# Reading a nanobody interface on FliS

The target was FliS, a flagellar secretion chaperone from Bacillota: MVQSGANAYMNNSVSTASPQELTLMLYNGAIKFANQGLVELDNKNIEKVNNNLMRVQDIISEFRITLNRDVPIAKEMDKLYEYMIWRLTEANMSKDKAMVEEVIEMLRELRDTWKEAMKLAKTGNKPASGE

The starting binder was a nanobody of 118 residues: QVQLQESGGGLVQAGGSLRLSCAASAALSGFLSVGWYRQAPGKERAAAAAATGGGTDRAADSVKGRFTISRDNAKNTVYLQMNSLKPEDTAVYYCAAFDILLDFKRYWGQGTQVTVSS

Predicted structure:
Amino acid sequence: MVQSGANAYMNNSVSTASPQELTLMLYNGAIKFANQGLVELDNKNIEKVNNNLMRVQDIISEFRITLNRDVPIAKEMDKLYEYMIWRLTEANMSKDKAMVEEVIEMLRELRDTWKEAMKLAKTGNKPASGE
Amino acid sequence: QVQLQESGGGLVQAGGSLRLSCAASAALSGFLSVGWYRQAPGKERAAAAAATGGGTDRAADSVKGRFTISRDNAKNTVYLQMNSLKPEDTAVYYCAAFDILLDFKRYWGQGTQVTVSS
């Protein structure tokens, strides 16, 4: 039935998604949890703020682990991910929405650059340098 | 939920070797990454080595050339071979697996102590 089929796919969804699709899913997940962190900052729910921001940090850490080091910009991306993790720690300590919003904008920019690179790879064009 | 069970820790002299094992309750191919983290006294938990579904292995600079990650998919088991151990490698070592299916969650084992005597 539907539950059995869905469970099988969910247990194997990582193995069936392309690396590019997985990367996009991670960006979208991080943005989702960061936005939820902003909501919980407005709700003054310290526990939920912490949980959501730590989830963002976990996703960014996964980016660092799975980073393709053969890509010329990988070292610069790794430094950017390190900054974002540090910034989220500072945001969580200070409960500062502006710091979370900064990281959200960085995540959106990275995601949108990735989407454009995926589109250009399908058409044979390369994106302009600079992320 | 995914369960991870570490084994193989212990006391070893500097220069020695250990092999850590991590048995997973689910097929390893279902994770985006599997790997090992360590937490030394007074420090934050940090990645030591990881393997991805794409076949890329990564080791922290401090352990490059000394630590090797491998896996046995038939046994759902990840290994960390640690050679040329140093006192600064003393830490609790945690197995971790990242699953994108349940809200991008990293699962952790309970940890195994590795102590390297000088």
């Amino acid at each position: 039935m539907v539950q059995s089929g869905a469970n099988a796919y969910m247990n194997n969804s990582v193995s069936t998604a392309s690396p590019q699709e997985l990367t996009l899913m991670l960006y979208n997940g991080a943005i989702k949890f960061a936005n939820q962190g902003l909501v919980e900052l407005d709700n003054k729910n310290i526990e939920k703020v912490n949980n959501n921001l730590m989830r963002v940090q976990d996703i960014i850490s996964e980016f660092r682990i799975t980073l393709n080091r053969d890509v010329p910009i990988a070292k610069e991306m790794d430094k950017l991910y390190e900054y974002m993790i540090w910034r989220l720690t500072e945001a969580n300590m200070s409960k500062d929405k502006a710091m979370v919003e900064e990281v959200i904008e960085m995540l959106r920019e990275l995601r949108d650059t990735w989407k454009e690179a995926m589109k250009l790879a399908k058409t044979g064009n390369k994106p302009a340098s600079g992320e | 939920q995914v369960q991870l069970q570490e084994s193989g820790g212990g006391l070893v002299q500097a220069g020695g070797s250990l092999r850590l094992s991590c048995a997973a309750s689910a097929a390893l191919s279902g994770f985006l990454s599997v790997g090992w983290y360590r937490q030394a006294p007074g420090k934050e938990r940090a990645a030591a080595a990881a393997a991805t579904g794409g076949g890329t292995d990564r080791a922290a600079d401090s352990v490059k050339g000394r630590f090797t990650i491998s896996r046995d998919n038939a046994k759902n088991t990840v290994y960390l071979q640690m050679n040329s151990l140093k006192p600064e490698d003393t830490a609790v070592y945690y197995c971790a697996a990242f699953d994108i299916l349940l809200d991008f969650k990293r699962y952790w084992g309970q940890g195994t102590q590795v102590t390297v005597s000088s």

The site lay on the FliS helices, where nonpolar M25, L26, F33 and I59 sat near acidic D58 and E62. The nanobody's CDR1 and CDR3 loops covered this surface, while CDR2 reached target I65 and T66. Numbering is sequential along each chain and follows no antibody scheme.

All structures and binding outcomes here were computed, with nothing measured in the lab. In each trial, a script mutated the best design so far, called the incumbent.

## CDR1 and CDR3 against the helices

Trial 1 combined S33R and I100M. Binder S33 had hydrogen-bonded to target E62, and I100 had rested against target V14, M25 and L26. The double mutant was predicted to underperform the starting design, which stayed the incumbent. It could not be placed reliably on FliS, so no contacts explained the loss, and neither mutation could be blamed alone.

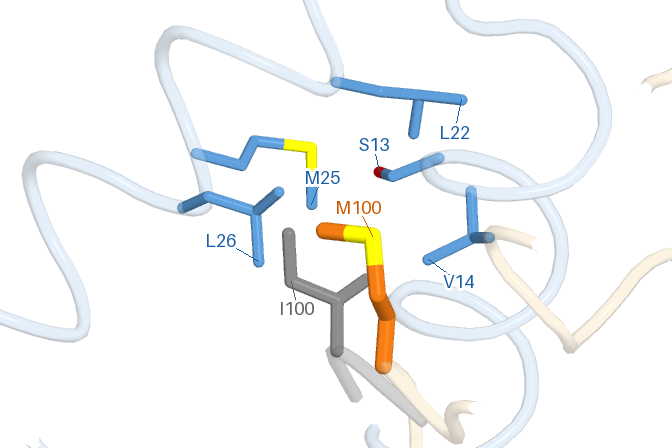
I100M near target V14, L22, M25 and L26, with the old side chain gray, the new one orange and target residues blue. Dashes in these pictures mark polar contacts in a single prediction; the text counts only contacts that most of the models share.

Trial 2 made L32Y in CDR1, where leucine had touched target L26 and E62. Predicted affinity improved, and the mutation was kept. Tyrosine retained both contacts, added target L22 and T66, and hydrogen-bonded to T66. The pose shifted, bringing binder Y37 against target I65 and binder I100 against target L22. The larger ring probably spanned a surface that leucine had only partly covered.

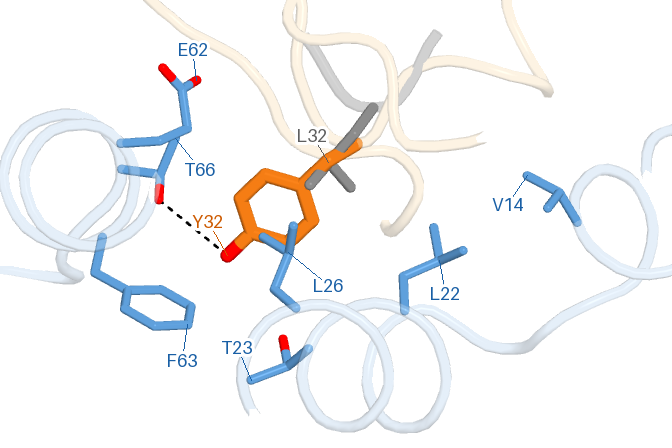
L32Y among target L22, L26, E62 and T66.

Trial 3 made S33T at the serine bonded to target E62. The model indicated improved binding, and T33 was carried forward. The E62 bond persisted, while binder R58 gained a hydrogen bond to the backbone of target T66 and binder Y32 lost its bond to that residue. Threonine keeps a hydroxyl and adds a branch, which may have steadied the loop.

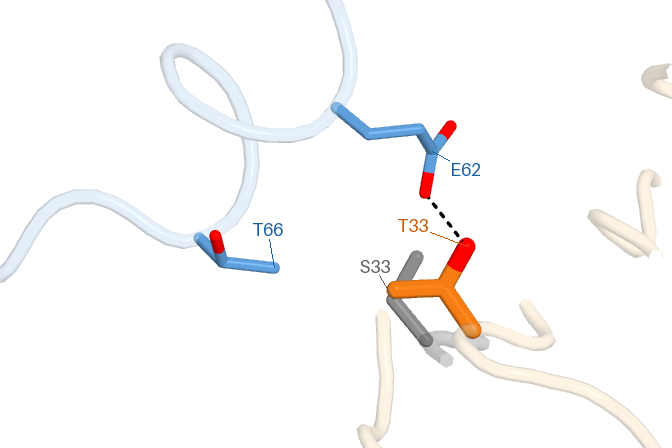
S33T beside target E62 and T66.

## The tip of CDR3

Trial 4 made L102E, replacing a leucine that had leaned on target M10. The variant was a better predicted binder than the incumbent and succeeded it. Glutamate found no lasting partner, although binder R106 now also lay against target D58. The position may have been exposed enough to favor a polar residue, but the gain had no clear local cause.

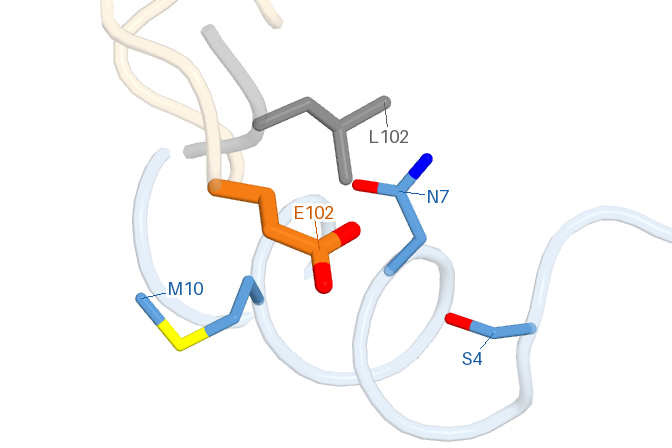
L102E near target S4, N7 and M10.

Trial 5 paired L101H with D103I. Binder L101 had touched target M10 and V14, and the D103 backbone had hydrogen-bonded to target R55. This form performed far worse than the incumbent in the prediction and was dropped. H101 retained only the V14 contact, I103 preserved the backbone bond, and binder R106 lost its packing and backbone hydrogen bond with target D58. Either mutation might have unsettled the loop.

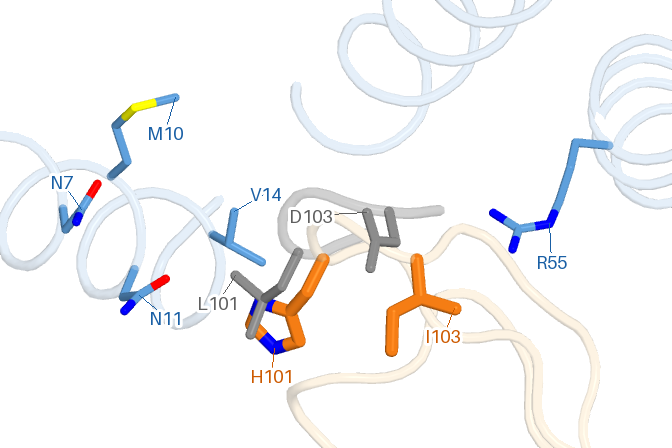
L101H and D103I with target M10, N11, V14 and R55.

## CDR1 beside target L22 and L26

Trial 6 combined G30S and Y32N. Binder G30 had only grazed target V14, whereas Y32 had covered target L22, L26, E62 and T66. The mutant was predicted to fall far short of the incumbent and was discarded. S30 had no stable contact, N32 made only a hydrogen bond to target E62, and binder R106 no longer packed against target D58. Losing the ring was a plausible cause, though this trial did not isolate it.

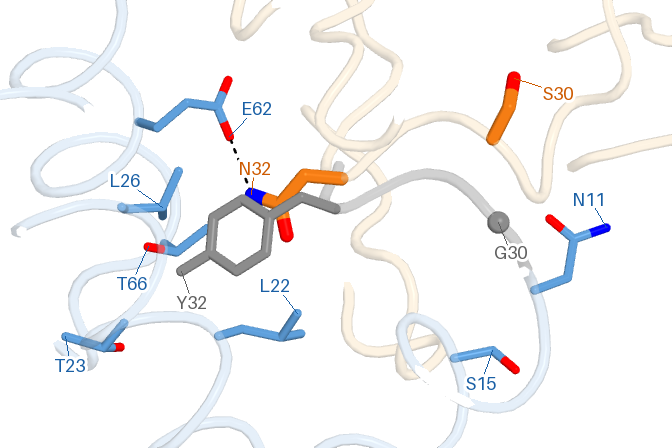
G30S and Y32N near target N11, S15, L22, L26, E62 and T66.

Trial 7 made Y32F, removing just the hydroxyl from the ring that covered those four target residues. Computed affinity declined, so tyrosine stayed. Phenylalanine touched the same residues, while binder F104 lost contact with target M25. Tyrosine's hydrogen bond to target T66 had already gone in trial 3, so its removal was no explanation. The hydroxyl may instead have influenced how the binder sat.

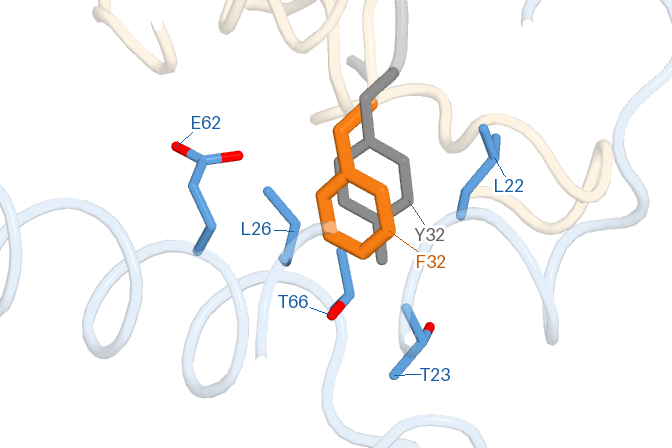
Y32F among target L22, L26, E62 and T66.

## The flanks of CDR3

Trial 8 made R106N. Arginine had formed salt bridges with target D58 and E62, and had also lain against D58 and hydrogen-bonded to its backbone. The model indicated severely impaired binding, and R106 was retained. Asparagine held no steady contact, probably because a short, neutral side chain could neither reach nor complement the two acids.

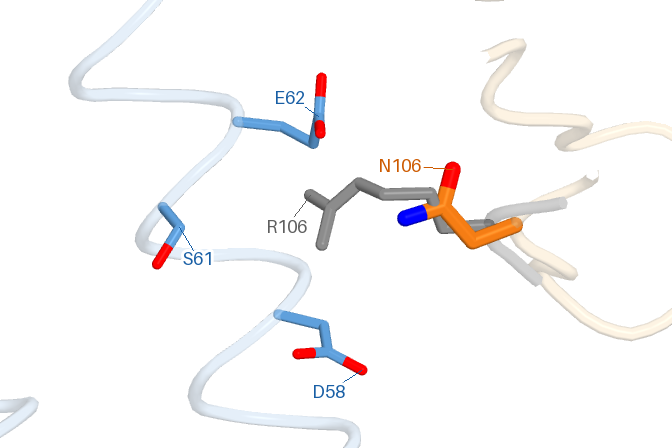
R106N beside target D58, S61 and E62.

Trial 9 made I100E, where isoleucine had nestled against target L22, M25 and L26. The variant was a far worse predicted binder than the incumbent and was set aside. Only the L22 contact survived. Taking a carboxylate out of water is costly, and this nonpolar patch likely offered little in return.

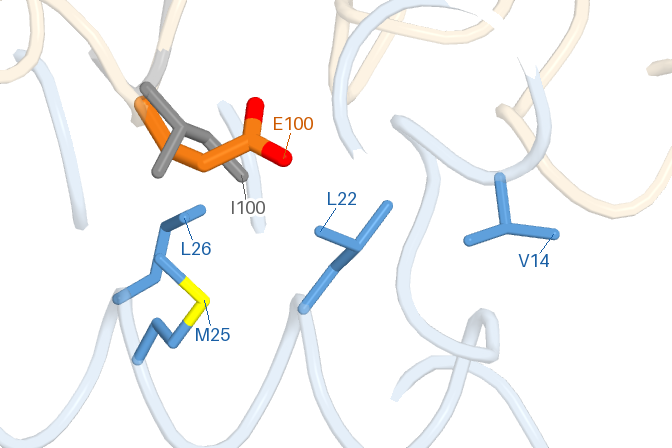
I100E near target V14, L22, M25 and L26.

## CDR2 and the edges of the site

Trial 10 joined R58Y in CDR2 with L101G in CDR3. Binder R58 had run along target I65, T66, L67 and N68, hydrogen-bonding to the backbones of T66 and L67. Binder L101 had touched target M10 and V14. This form was predicted to perform better than the incumbent, and both mutations were kept.

Y58 touched only target I65, and G101 merely brushed target N11 and V14. The pose shifted, separating binder Y37 from target I65 and binder F98 from target I59. These sparser contacts did not explain the gain, and neither mutation could take sole credit.

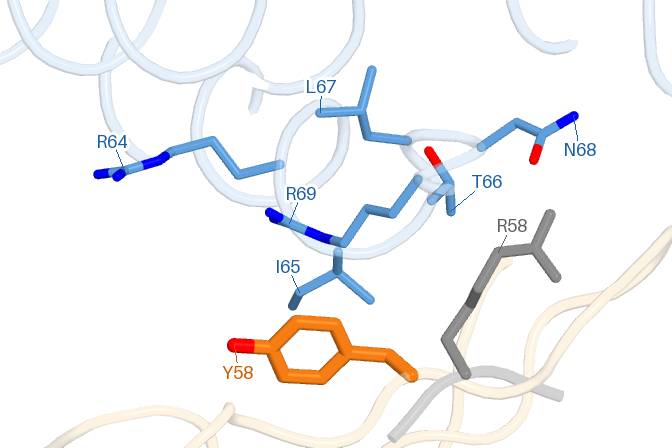
R58Y alongside target residues R64 through R69.

## The loops around target V14, L26 and E62

Trial 11 made Y32N alone, replacing the ring that lay across target L22, L26, E62 and T66. The mutant was predicted to trail the incumbent by a wide margin and was rejected. No reliable pose emerged. With the leucine and phenylalanine results, this suggested that the position needed aromatic bulk, ideally with a hydroxyl.

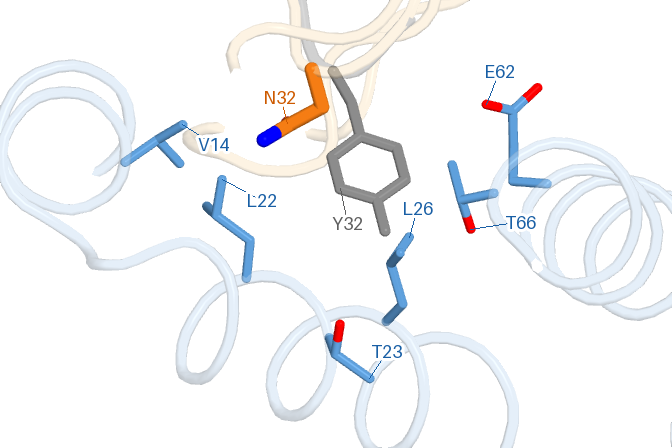
Y32N laid onto the earlier design's pose, near target L22, L26, E62 and T66.

Trial 12 combined E102T and R106H. Binder E102 had only skimmed target N11, while R106 had bridged target D58 and E62. Predicted affinity fell steeply, and neither mutation was adopted. The binder's placement was too uncertain to give contacts. Histidine is shorter than arginine and mostly neutral, so lost salt bridges would fit trial 8, although E102T might have contributed.

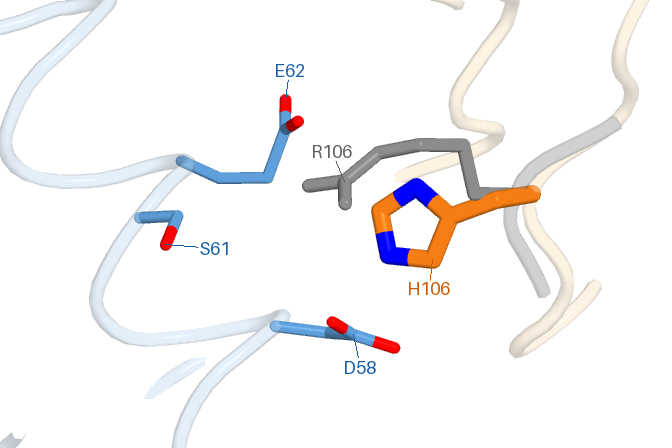
R106H laid onto the earlier design's pose, beside target D58, S61 and E62.

Trial 13 made I100L at the isoleucine then touching target V14, L22 and L26. The model indicated impaired binding, so I100 remained. Leucine reached the same residues, and the contacts left the decline unexplained. Isoleucine's branching near the backbone may simply have fitted better.

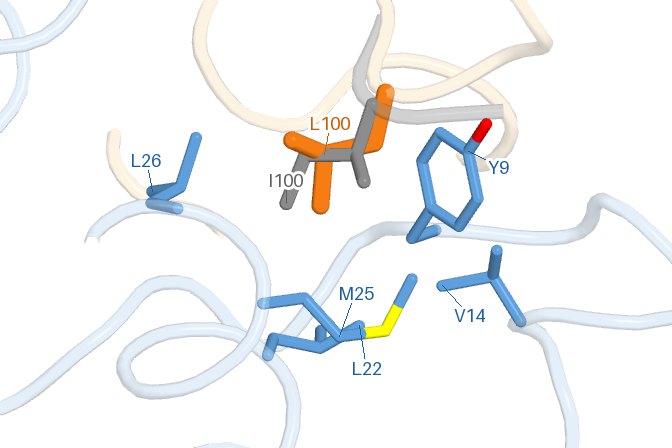
I100L among target V14, L22, M25 and L26.

Trial 14 made G101R, where glycine had lightly contacted target N11 and V14. The variant was expected to be a worse binder than the incumbent and was not kept. Arginine only grazed target V14. It apparently added bulk and charge without finding a partner, and may have restricted a bend that glycine allowed.

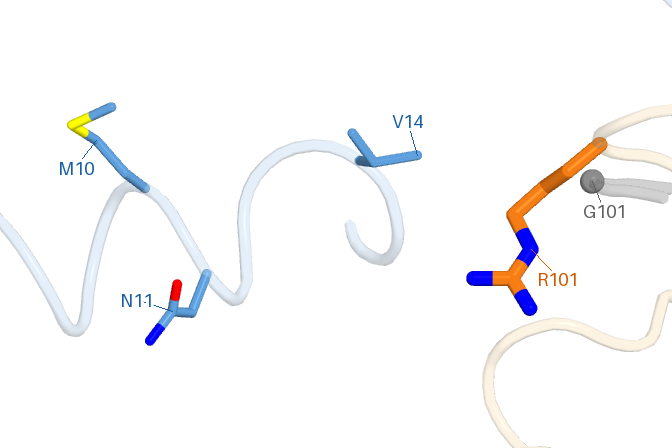
G101R near target M10, N11 and V14.

Trial 15 made F98I in CDR3, where phenylalanine had pressed against target L26 and E62. This form performed far worse than the incumbent in the prediction, and F98 stayed. Without a dependable pose, new contacts could not be assigned. The flat ring may have filled space that a smaller, branched side chain could not.

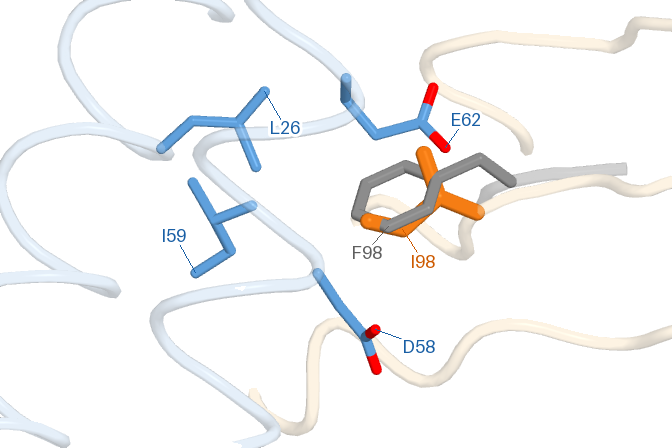
F98I with target L26, D58, I59 and E62.

Trial 16 made the reversion T33S. Threonine had both hydrogen-bonded to target E62 and rested against it. The mutant was predicted to underperform the incumbent, so T33 was retained. Serine preserved the bond but lost the packing, although binder F98 regained target I59. In agreement with trial 3, the extra methyl group appeared useful.

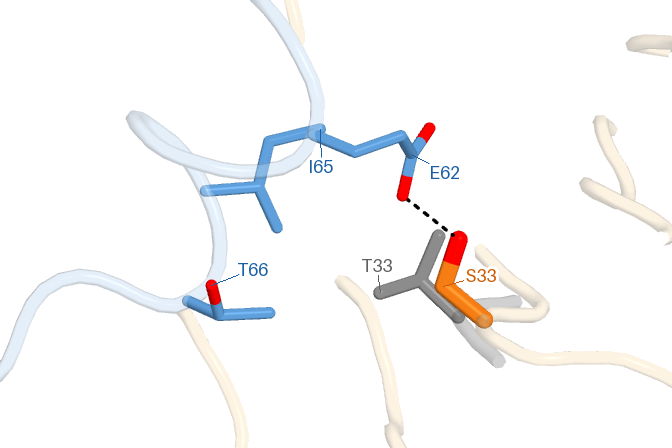
T33S beside target E62, I65 and T66.

## The interface as a whole

The best design came from trial 10 and carried L32Y, S33T, R58Y, L101G and L102E. It was predicted to bind far better than the start, with a confidently modelled interface.

Its sequence was: QVQLQESGGGLVQAGGSLRLSCAASAALSGFYTVGWYRQAPGKERAAAAAATGGGTDYAADSVKGRFTISRDNAKNTVYLQMNSLKPEDTAVYYCAAFDIGEDFKRYWGQGTQVTVSS

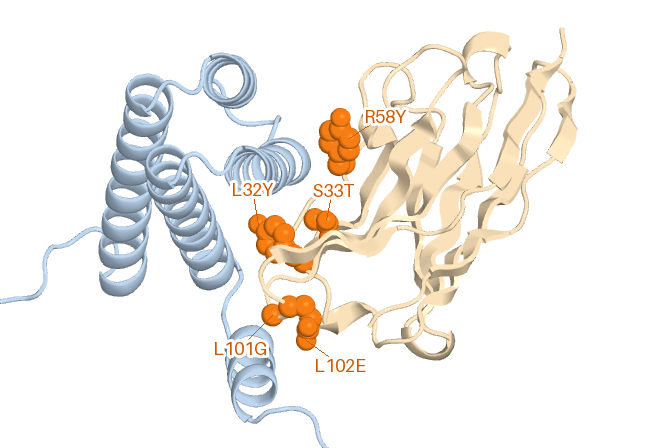
The final complex, with FliS pale blue, the nanobody pale orange and side chains that differ from the start as orange spheres.

On the nonpolar surface around target L22 and L26, the predictions favored tyrosine at binder position 32, phenylalanine at 98 and isoleucine at 100. Binder F104 covered target M25, L26, G29, F33 and I59, although it was never varied. Against target D58 and E62, the predictions favored a long, positive arginine at binder 106, with threonine at 33 also bonding to E62.

Toward the edges, binder A47, T52 and Y58 met target I65, and binder D103 formed a salt bridge with target K32, but none was tested alone. Glutamate was preferred to leucine at binder 102, and glycine to arginine at 101, despite making little contact.

The predictions argued most strongly against a small polar residue at binder 32, loss of the ring at 98, a negative charge at 100 and a short neutral residue at 106. Even Y32F, I100L and T33S lowered predicted binding, suggesting that precise side-chain shape mattered as well as chemical class.